# Shaping a minibinder against YtcD

The target is the HTH-type transcriptional regulator YtcD from Bacteroidota.

Target sequence: MEHPIQEKNYSTCSKHMLPVHDALEVLNGKWKLPIIISLMFGNKRFSQIAREIPNITDKMLSKELRDLETNELVKRTVYDSIPVVVEYTLTPYGHTLEPVIEVLRKWGADHRHRIMGEKVVSESPVLQD

Starting binder sequence: SLEELLEEIEEEMENLGEVIEAVADMYETVKSNGGDNEEMAEVLAEILDGLKDIMRELKRRKAQVLEAMAQ

In silico complex, binder last:
Amino acid sequence: MEHPIQEKNYSTCSKHMLPVHDALEVLNGKWKLPIIISLMFGNKRFSQIAREIPNITDKMLSKELRDLETNELVKRTVYDSIPVVVEYTLTPYGHTLEPVIEVLRKWGADHRHRIMGEKVVSESPVLQD
Amino acid sequence: SLEELLEEIEEEMENLGEVIEAVADMYETVKSNGGDNEEMAEVLAEILDGLKDIMRELKRRKAQVLEAMAQ
């Protein structure tokens, strides 16, 4: 008797990963995830974010921050001070990505243990029965 | 089709590879700054490990699709 679990259905592999794939699409592109990680650790000015993320150009960082602001993940705040200060923060909605990122981390590790655990097939004391 | 599945896997691998590169570079930069950045560096390392595990899974699935196409 065969157990037709999902192991041999290659045509739908990406669909079984849809929740992870959908989360990664919200952070689509090379730079959005790094930017979100930076902002998880506090309010940042543009230059502070740029210093943490090597090789991003100012033009690209500005574009990515605007995209994240449009998607309501990041909030840009202008303080009417002298000089004018602009800070970026995660919105309350943006902070909901923290558990999603944690699931991403744990999913990768859990999947690895799942594969390794299934390889533990050898000697079972039960076989002595 | 198997060709469409292969193209989708390859696109996902390319996109994930770019993210892995950016996160790895950020990790090295944040780690070299030391001090108050240590917690961020640890989170980046953990995320990087998870992304690399997903990449290994994608590589395995690509190999399975290629094997199926060869039949």

All structures and binding changes here are computed predictions, not laboratory measurements.

## The binder's tail and the patch around target Pro34

What affinity change is expected from mutating binder glutamine 64 to methionine?

None to speak of, so the starting design remains the current lead. Near the end of helix 2, Gln64 rests against target Tyr10, whereas methionine finds no lasting partner. The binder shifts and its Glu57 meets target Met17, which may offset the loss.

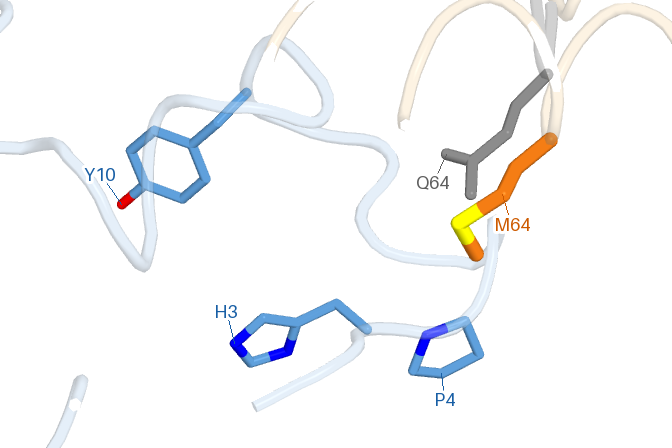
Glutamine 64 to methionine, with the old side chain gray, the new one orange, and target His3, Pro4 and Tyr10 blue. The close-ups each come from a single predicted structure, whose polar contacts are dashed; a bond that most other predictions lack is treated as absent in the text.

If binder alanine 22 were changed to leucine, would the mutant lose grip on the target?

Yes, its predicted grip loosens greatly, and alanine stays. Ala22, on helix 1, nestles against target Lys30 and Trp31. With leucine the binder cannot be placed reliably, suggesting that this spot has little room beyond a methyl group.

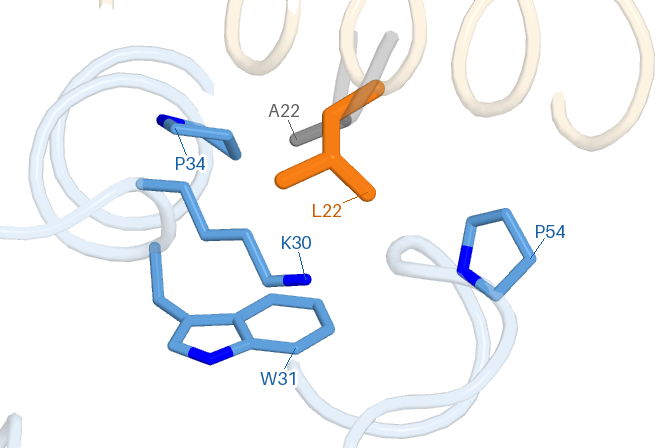
Alanine 22 to leucine, beside target Lys30, Trp31, Pro34 and Pro54.

Would changing binder methionine 26 to histidine and glutamate 39 to glutamine help or hurt the interaction?

They are predicted to hurt badly, and both are dropped. Met26 on helix 1 lies among target Pro34, Ser38, Glu52 and Ile53, while binder Glu39 on helix 2 touches target Phe41. The mutant has no dependable binding mode. A rigid, polar ring may fit less well than flexible methionine, but neither mutation is tested alone.

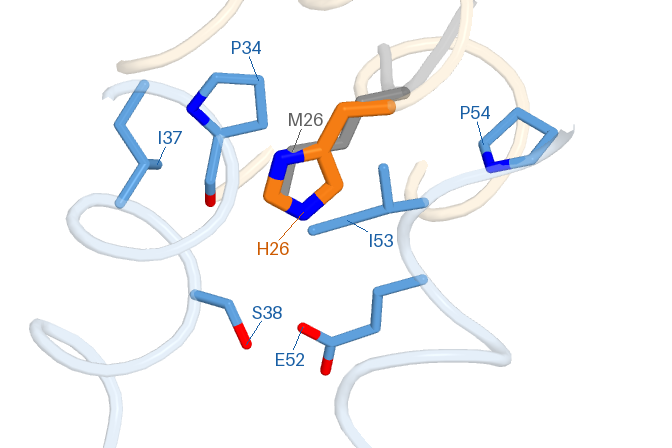
Methionine 26 to histidine, overlaid on the earlier pose near target Pro34, Ser38, Glu52 and Ile53.

## Around target Phe41 and along binder helix 1

Assume binder valine 43 is mutated to leucine. Is binding predicted to drop?

No, it is predicted to stay level, leaving the current lead unchanged. Val43 on helix 2 touches target Phe41. The longer leucine also reaches target Met40, without evident benefit.

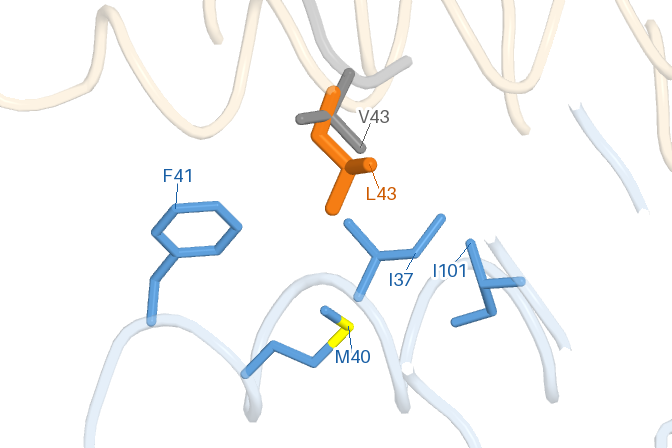
Valine 43 to leucine, with target Ile37, Met40, Phe41 and Ile101.

Does changing binder glutamate 12 to isoleucine and glutamate 18 to tyrosine hurt binding?

Yes, modelled binding weakens, so this helix 1 pair is set aside. Glu12 leans on target His21, whereas isoleucine only grazes target Leu24. Tyr18 still meets target Lys30 but lacks a negative charge to complement it. Either change could be responsible. The binder also shifts, and its Asn15 gains a hydrogen bond to the backbone of target Gly29.

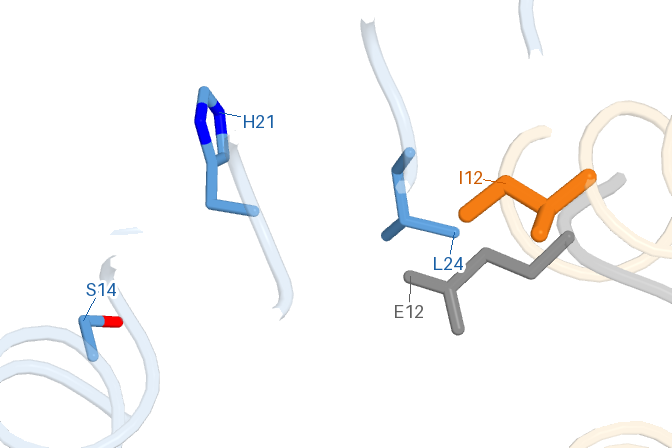
Glutamate 12 to isoleucine, near target Ser14, His21 and Leu24.

How does mutating binder valine 43 to phenylalanine affect recognition of the target?

Predicted recognition improves, and this mutant becomes the current lead. Where valine touches only target Phe41, phenylalanine contacts target Ile37, Met40, Phe41 and Ile101 as the binder repositions. The broad aromatic ring probably fills this hydrophobic patch more fully than valine or leucine can.

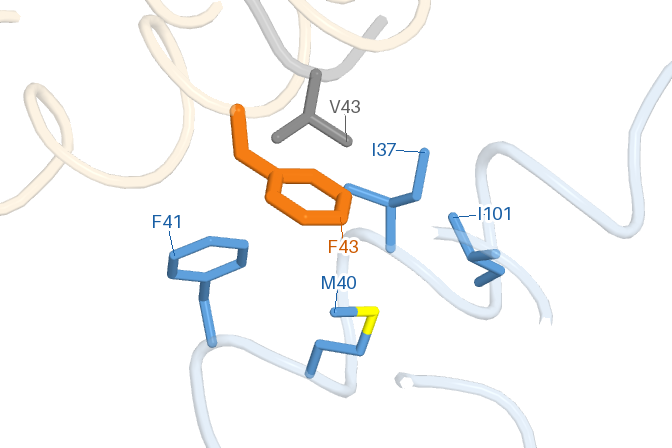
Valine 43 to phenylalanine, with target Ile37, Met40, Phe41 and Ile101.

What is the expected affinity change on mutating binder glutamate 21 to tryptophan and methionine 26 to tryptophan?

A large decrease is expected, and neither is kept. In the current lead, Glu21 forms a salt bridge with target Lys30, and Met26 fits beside target Pro34 and Ile53. The mutant yields no trustworthy complex. Lost charge pairing and crowding by the bulky rings are both plausible causes.

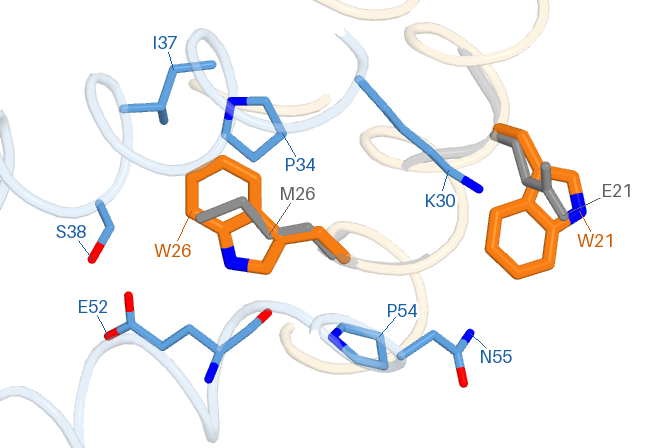
Methionine 26 and glutamate 21 to tryptophan, overlaid on the earlier pose near target Lys30, Pro34 and Glu52.

If binder leucine 16 were changed to methionine, valine 19 to alanine, glutamate 21 to arginine and methionine 40 to phenylalanine, would the mutant lose grip?

Yes, its computed grip loosens sharply, and the current lead stands. Before mutation, Leu16 has no regular partner, Val19 brushes target Gly29, Lys30 and Leu33, and Met40 lies against target Phe41 and Glu52. Arg21 would turn attraction to target Lys30 into repulsion, but with several mutations and no reliable placement, the cause is uncertain.

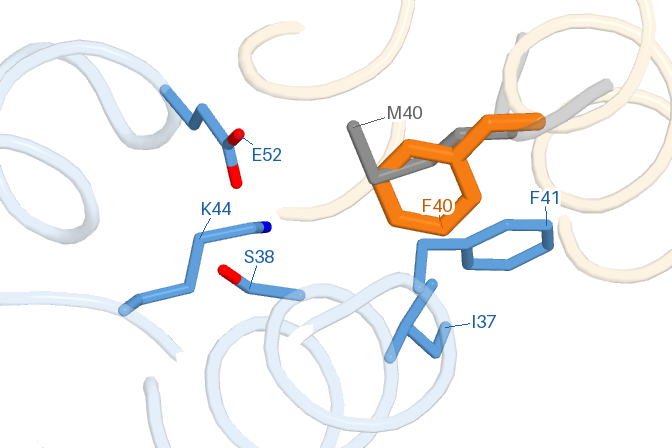
Methionine 40 to phenylalanine, overlaid on the earlier pose near target Phe41, Lys44 and Glu52.

## The target helix bearing Arg105 and Arg112

Would changing binder leucine 16 to lysine, glutamate 21 to asparagine, leucine 44 to phenylalanine and glutamate 46 to glutamine help or hurt?

They hurt predicted binding severely, and all are discarded. In the current lead, Leu44 sits against target Ile37, Glu46 skims target Arg105, and Glu21 pairs with target Lys30. Leu16 makes no lasting contact. The mutant's position is unresolved, though removing acids near basic residues or crowding target Ile37 could contribute.

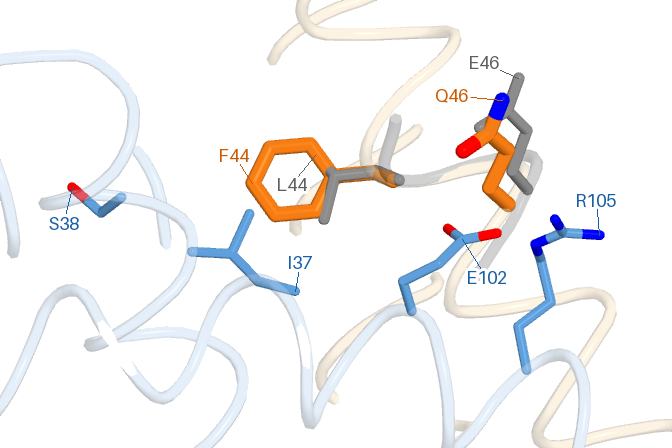
Glutamate 46 to glutamine and leucine 44 to phenylalanine, overlaid on the earlier pose near target Ile37 and Arg105.

Assume binder methionine 40 is mutated to arginine and aspartate 53 to tryptophan. Is binding predicted to drop?

Yes, it is predicted to drop steeply, so neither carries forward. Arg40 keeps methionine's contact with target Phe41 and forms a salt bridge with target Glu52, but approaches the like charge of target Lys44. Trp53 trades a salt bridge with target Arg112 for packing against target Met17, Trp107 and His111. The binder moves, gaining some contacts while its Met26 leaves target Ile53 and its Glu39 leaves target Phe41. Repulsion and displacement may outweigh the gains.

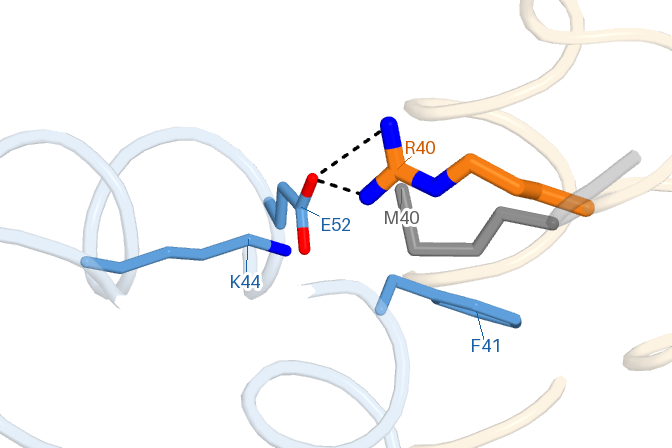
Methionine 40 to arginine near target Phe41, Lys44 and Glu52, with the old binder overlaid on the new pose.

Does changing binder glutamate 46 to aspartate and aspartate 49 to glutamate hurt binding?

No, predicted binding improves greatly, and both join Phe43 in the current lead. Glu46 only skims target Arg105, whereas Asp46 forms salt bridges with target Arg105 and Arg112 and touches target Ala109. Position 49, previously unengaged, now meets target Gly108 and Arg112 and hydrogen-bonds to target His111. The binder shifts, bringing its Ile47 and Leu51 onto target Leu104. Charge is unchanged, so side-chain length probably matters, though the credit belongs to the pair.

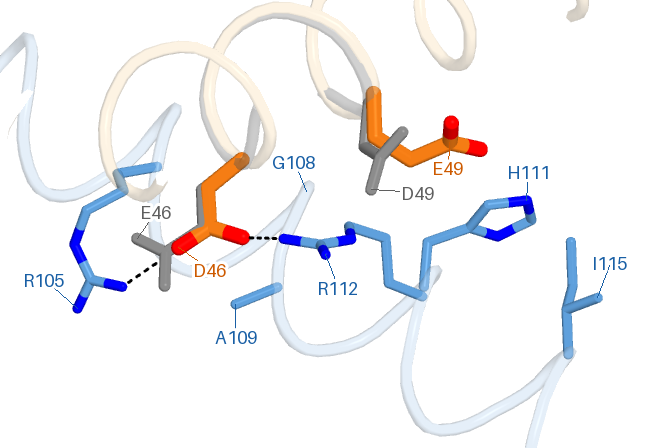
Glutamate 46 to aspartate and aspartate 49 to glutamate near target Arg105, His111 and Arg112, with the old binder overlaid on the new pose.

How is recognition affected by mutating binder valine 19 to isoleucine, serine 32 to alanine, isoleucine 47 to valine and aspartate 53 to leucine?

Modelled recognition improves, and all four enter the current lead. Ile19 stays against target Leu33, position 32 remains without a steady partner, and Val47 keeps target Leu104 and Arg105 but leaves Ile37. Leu53 gives up a hydrogen bond to target His111 and lies against that residue and target Trp107. A nonpolar side chain may suit those rings, but its contribution is not isolated.

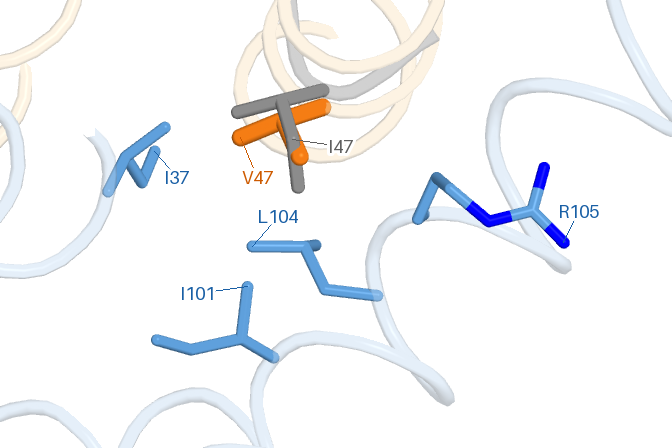
Isoleucine 47 to valine, with target Ile37, Ile101, Leu104 and Arg105.

## Across both binder helices

What affinity change is expected from mutating binder glutamate 21 to glutamine, methionine 26 to serine, glutamate 39 to tyrosine and arginine 56 to threonine?

A large decrease is expected, so the current lead holds. Target Lys30 loses its salt bridges with binder positions 21 and 18. Ser26 hydrogen-bonds to the backbone of target Glu52 but lacks methionine's broad packing. These losses seem the likeliest causes, since Tyr39 still touches target Phe41 and Thr56 loses only a glancing contact with target His111.

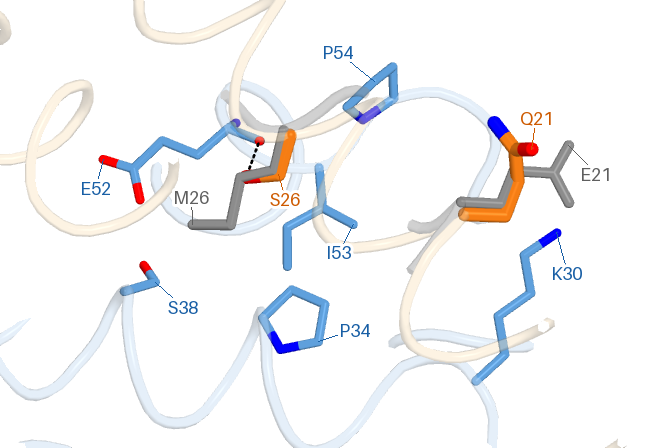
Methionine 26 to serine and glutamate 21 to glutamine, near target Lys30, Pro34 and Glu52.

If binder aspartate 46 were changed to glutamate and arginine 61 to phenylalanine, would the mutant lose grip?

Yes, its predicted grip loosens, and neither is retained. Glu46 keeps the salt bridge with target Arg105 but loses the one with Arg112. Arg61 rests on target Ser14, while phenylalanine merely brushes target Tyr10, Cys13 and Ser14. This fits a preference for the shorter acid at 46, although Phe61 may share the blame.

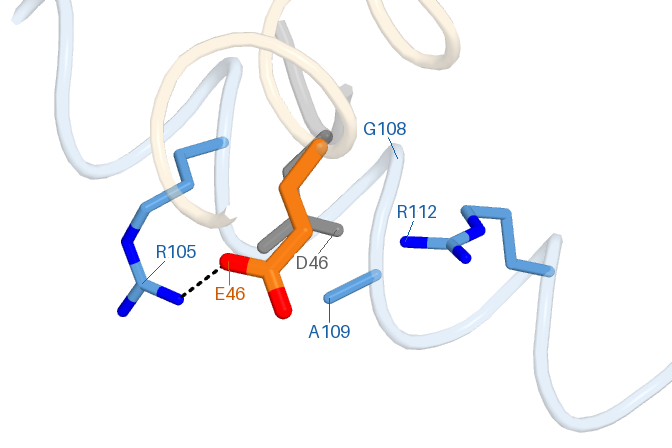
Aspartate 46 to glutamate, with target Arg105, Ala109 and Arg112.

Would changing binder valine 23 to leucine and arginine 61 to glutamine help or hurt?

Neither, really: computed binding is similar, and the current lead stays. Leu23 adds target Leu33 and Ile37 to valine's contact with Pro34, and Gln61 keeps target Ser14 while adding Met17. The contacts do not explain why this extra packing brings no gain.

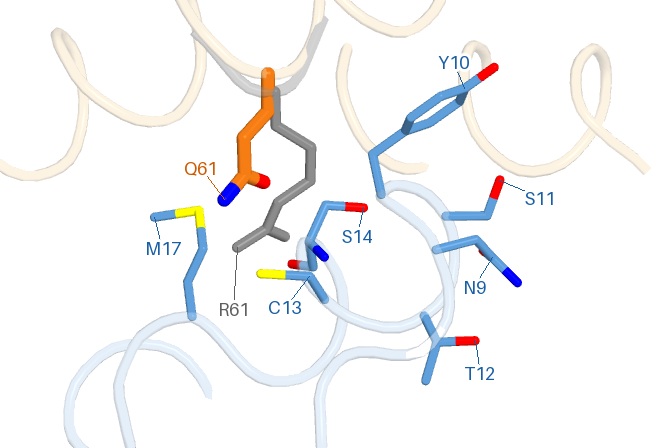
Arginine 61 to glutamine, near target Tyr10, Ser14 and Met17.

Assume binder valine 47 is mutated to leucine. Is binding predicted to drop?

No, it is predicted to stay level, and valine remains. Leucine keeps target Leu104 and exchanges target Arg105 for Ile37 and Ile101. This largely hydrophobic site appears to accept either aliphatic shape.

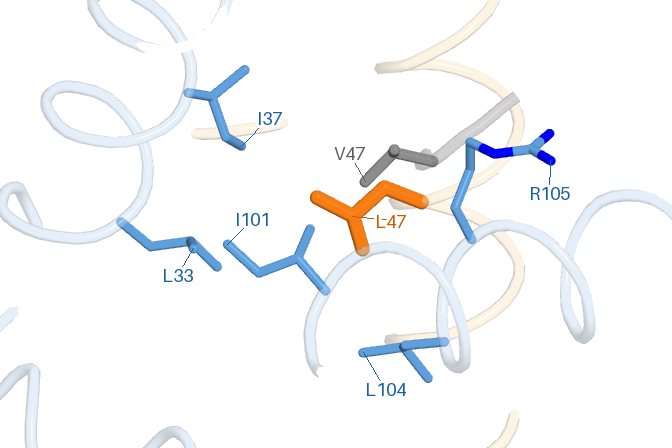
Valine 47 to leucine, with target Ile37, Ile101, Leu104 and Arg105.

## The whole interface

The best design overall carries Ile19, Ala32, Phe43, Asp46, Val47, Glu49 and Leu53. It is predicted to bind far better than the starting design, with a confidently modelled interface.

Final binder sequence: SLEELLEEIEEEMENLGEIIEAVADMYETVKANGGDNEEMAEFLADVLEGLKLIMRELKRRKAQVLEAMAQ

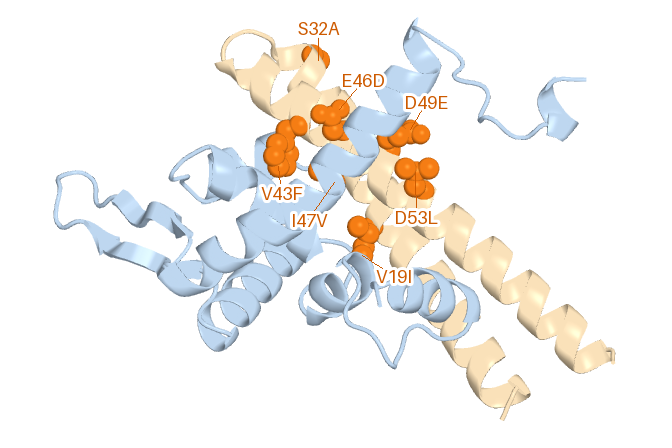
The final complex, with the target pale blue, the binder pale orange and the mutated side chains as orange spheres.

On binder helix 1, the predictions favor a small residue at 22, flexible methionine at 26 beside target Pro34 and Ile53, and acids at 18 and 21 facing target Lys30. On helix 2, they favor phenylalanine at 43 in the hydrophobic patch around target Phe41, aspartate at 46 bridging target Arg105 and Arg112, and glutamate at 49 reaching target His111. Nonpolar side chains at binder positions 19, 40, 44, 47, 51 and 53 complete the packing. Of these positions, only 22, 43 and 47 are tested singly, so the other preferences are less certain.

The predictions argue against bulk at binder position 22 and, more tentatively, against rings or a short polar side chain at 26, removing the acid at 21, and placing positive charge near target Lys44. They also caution against judging a mutation by added contacts alone.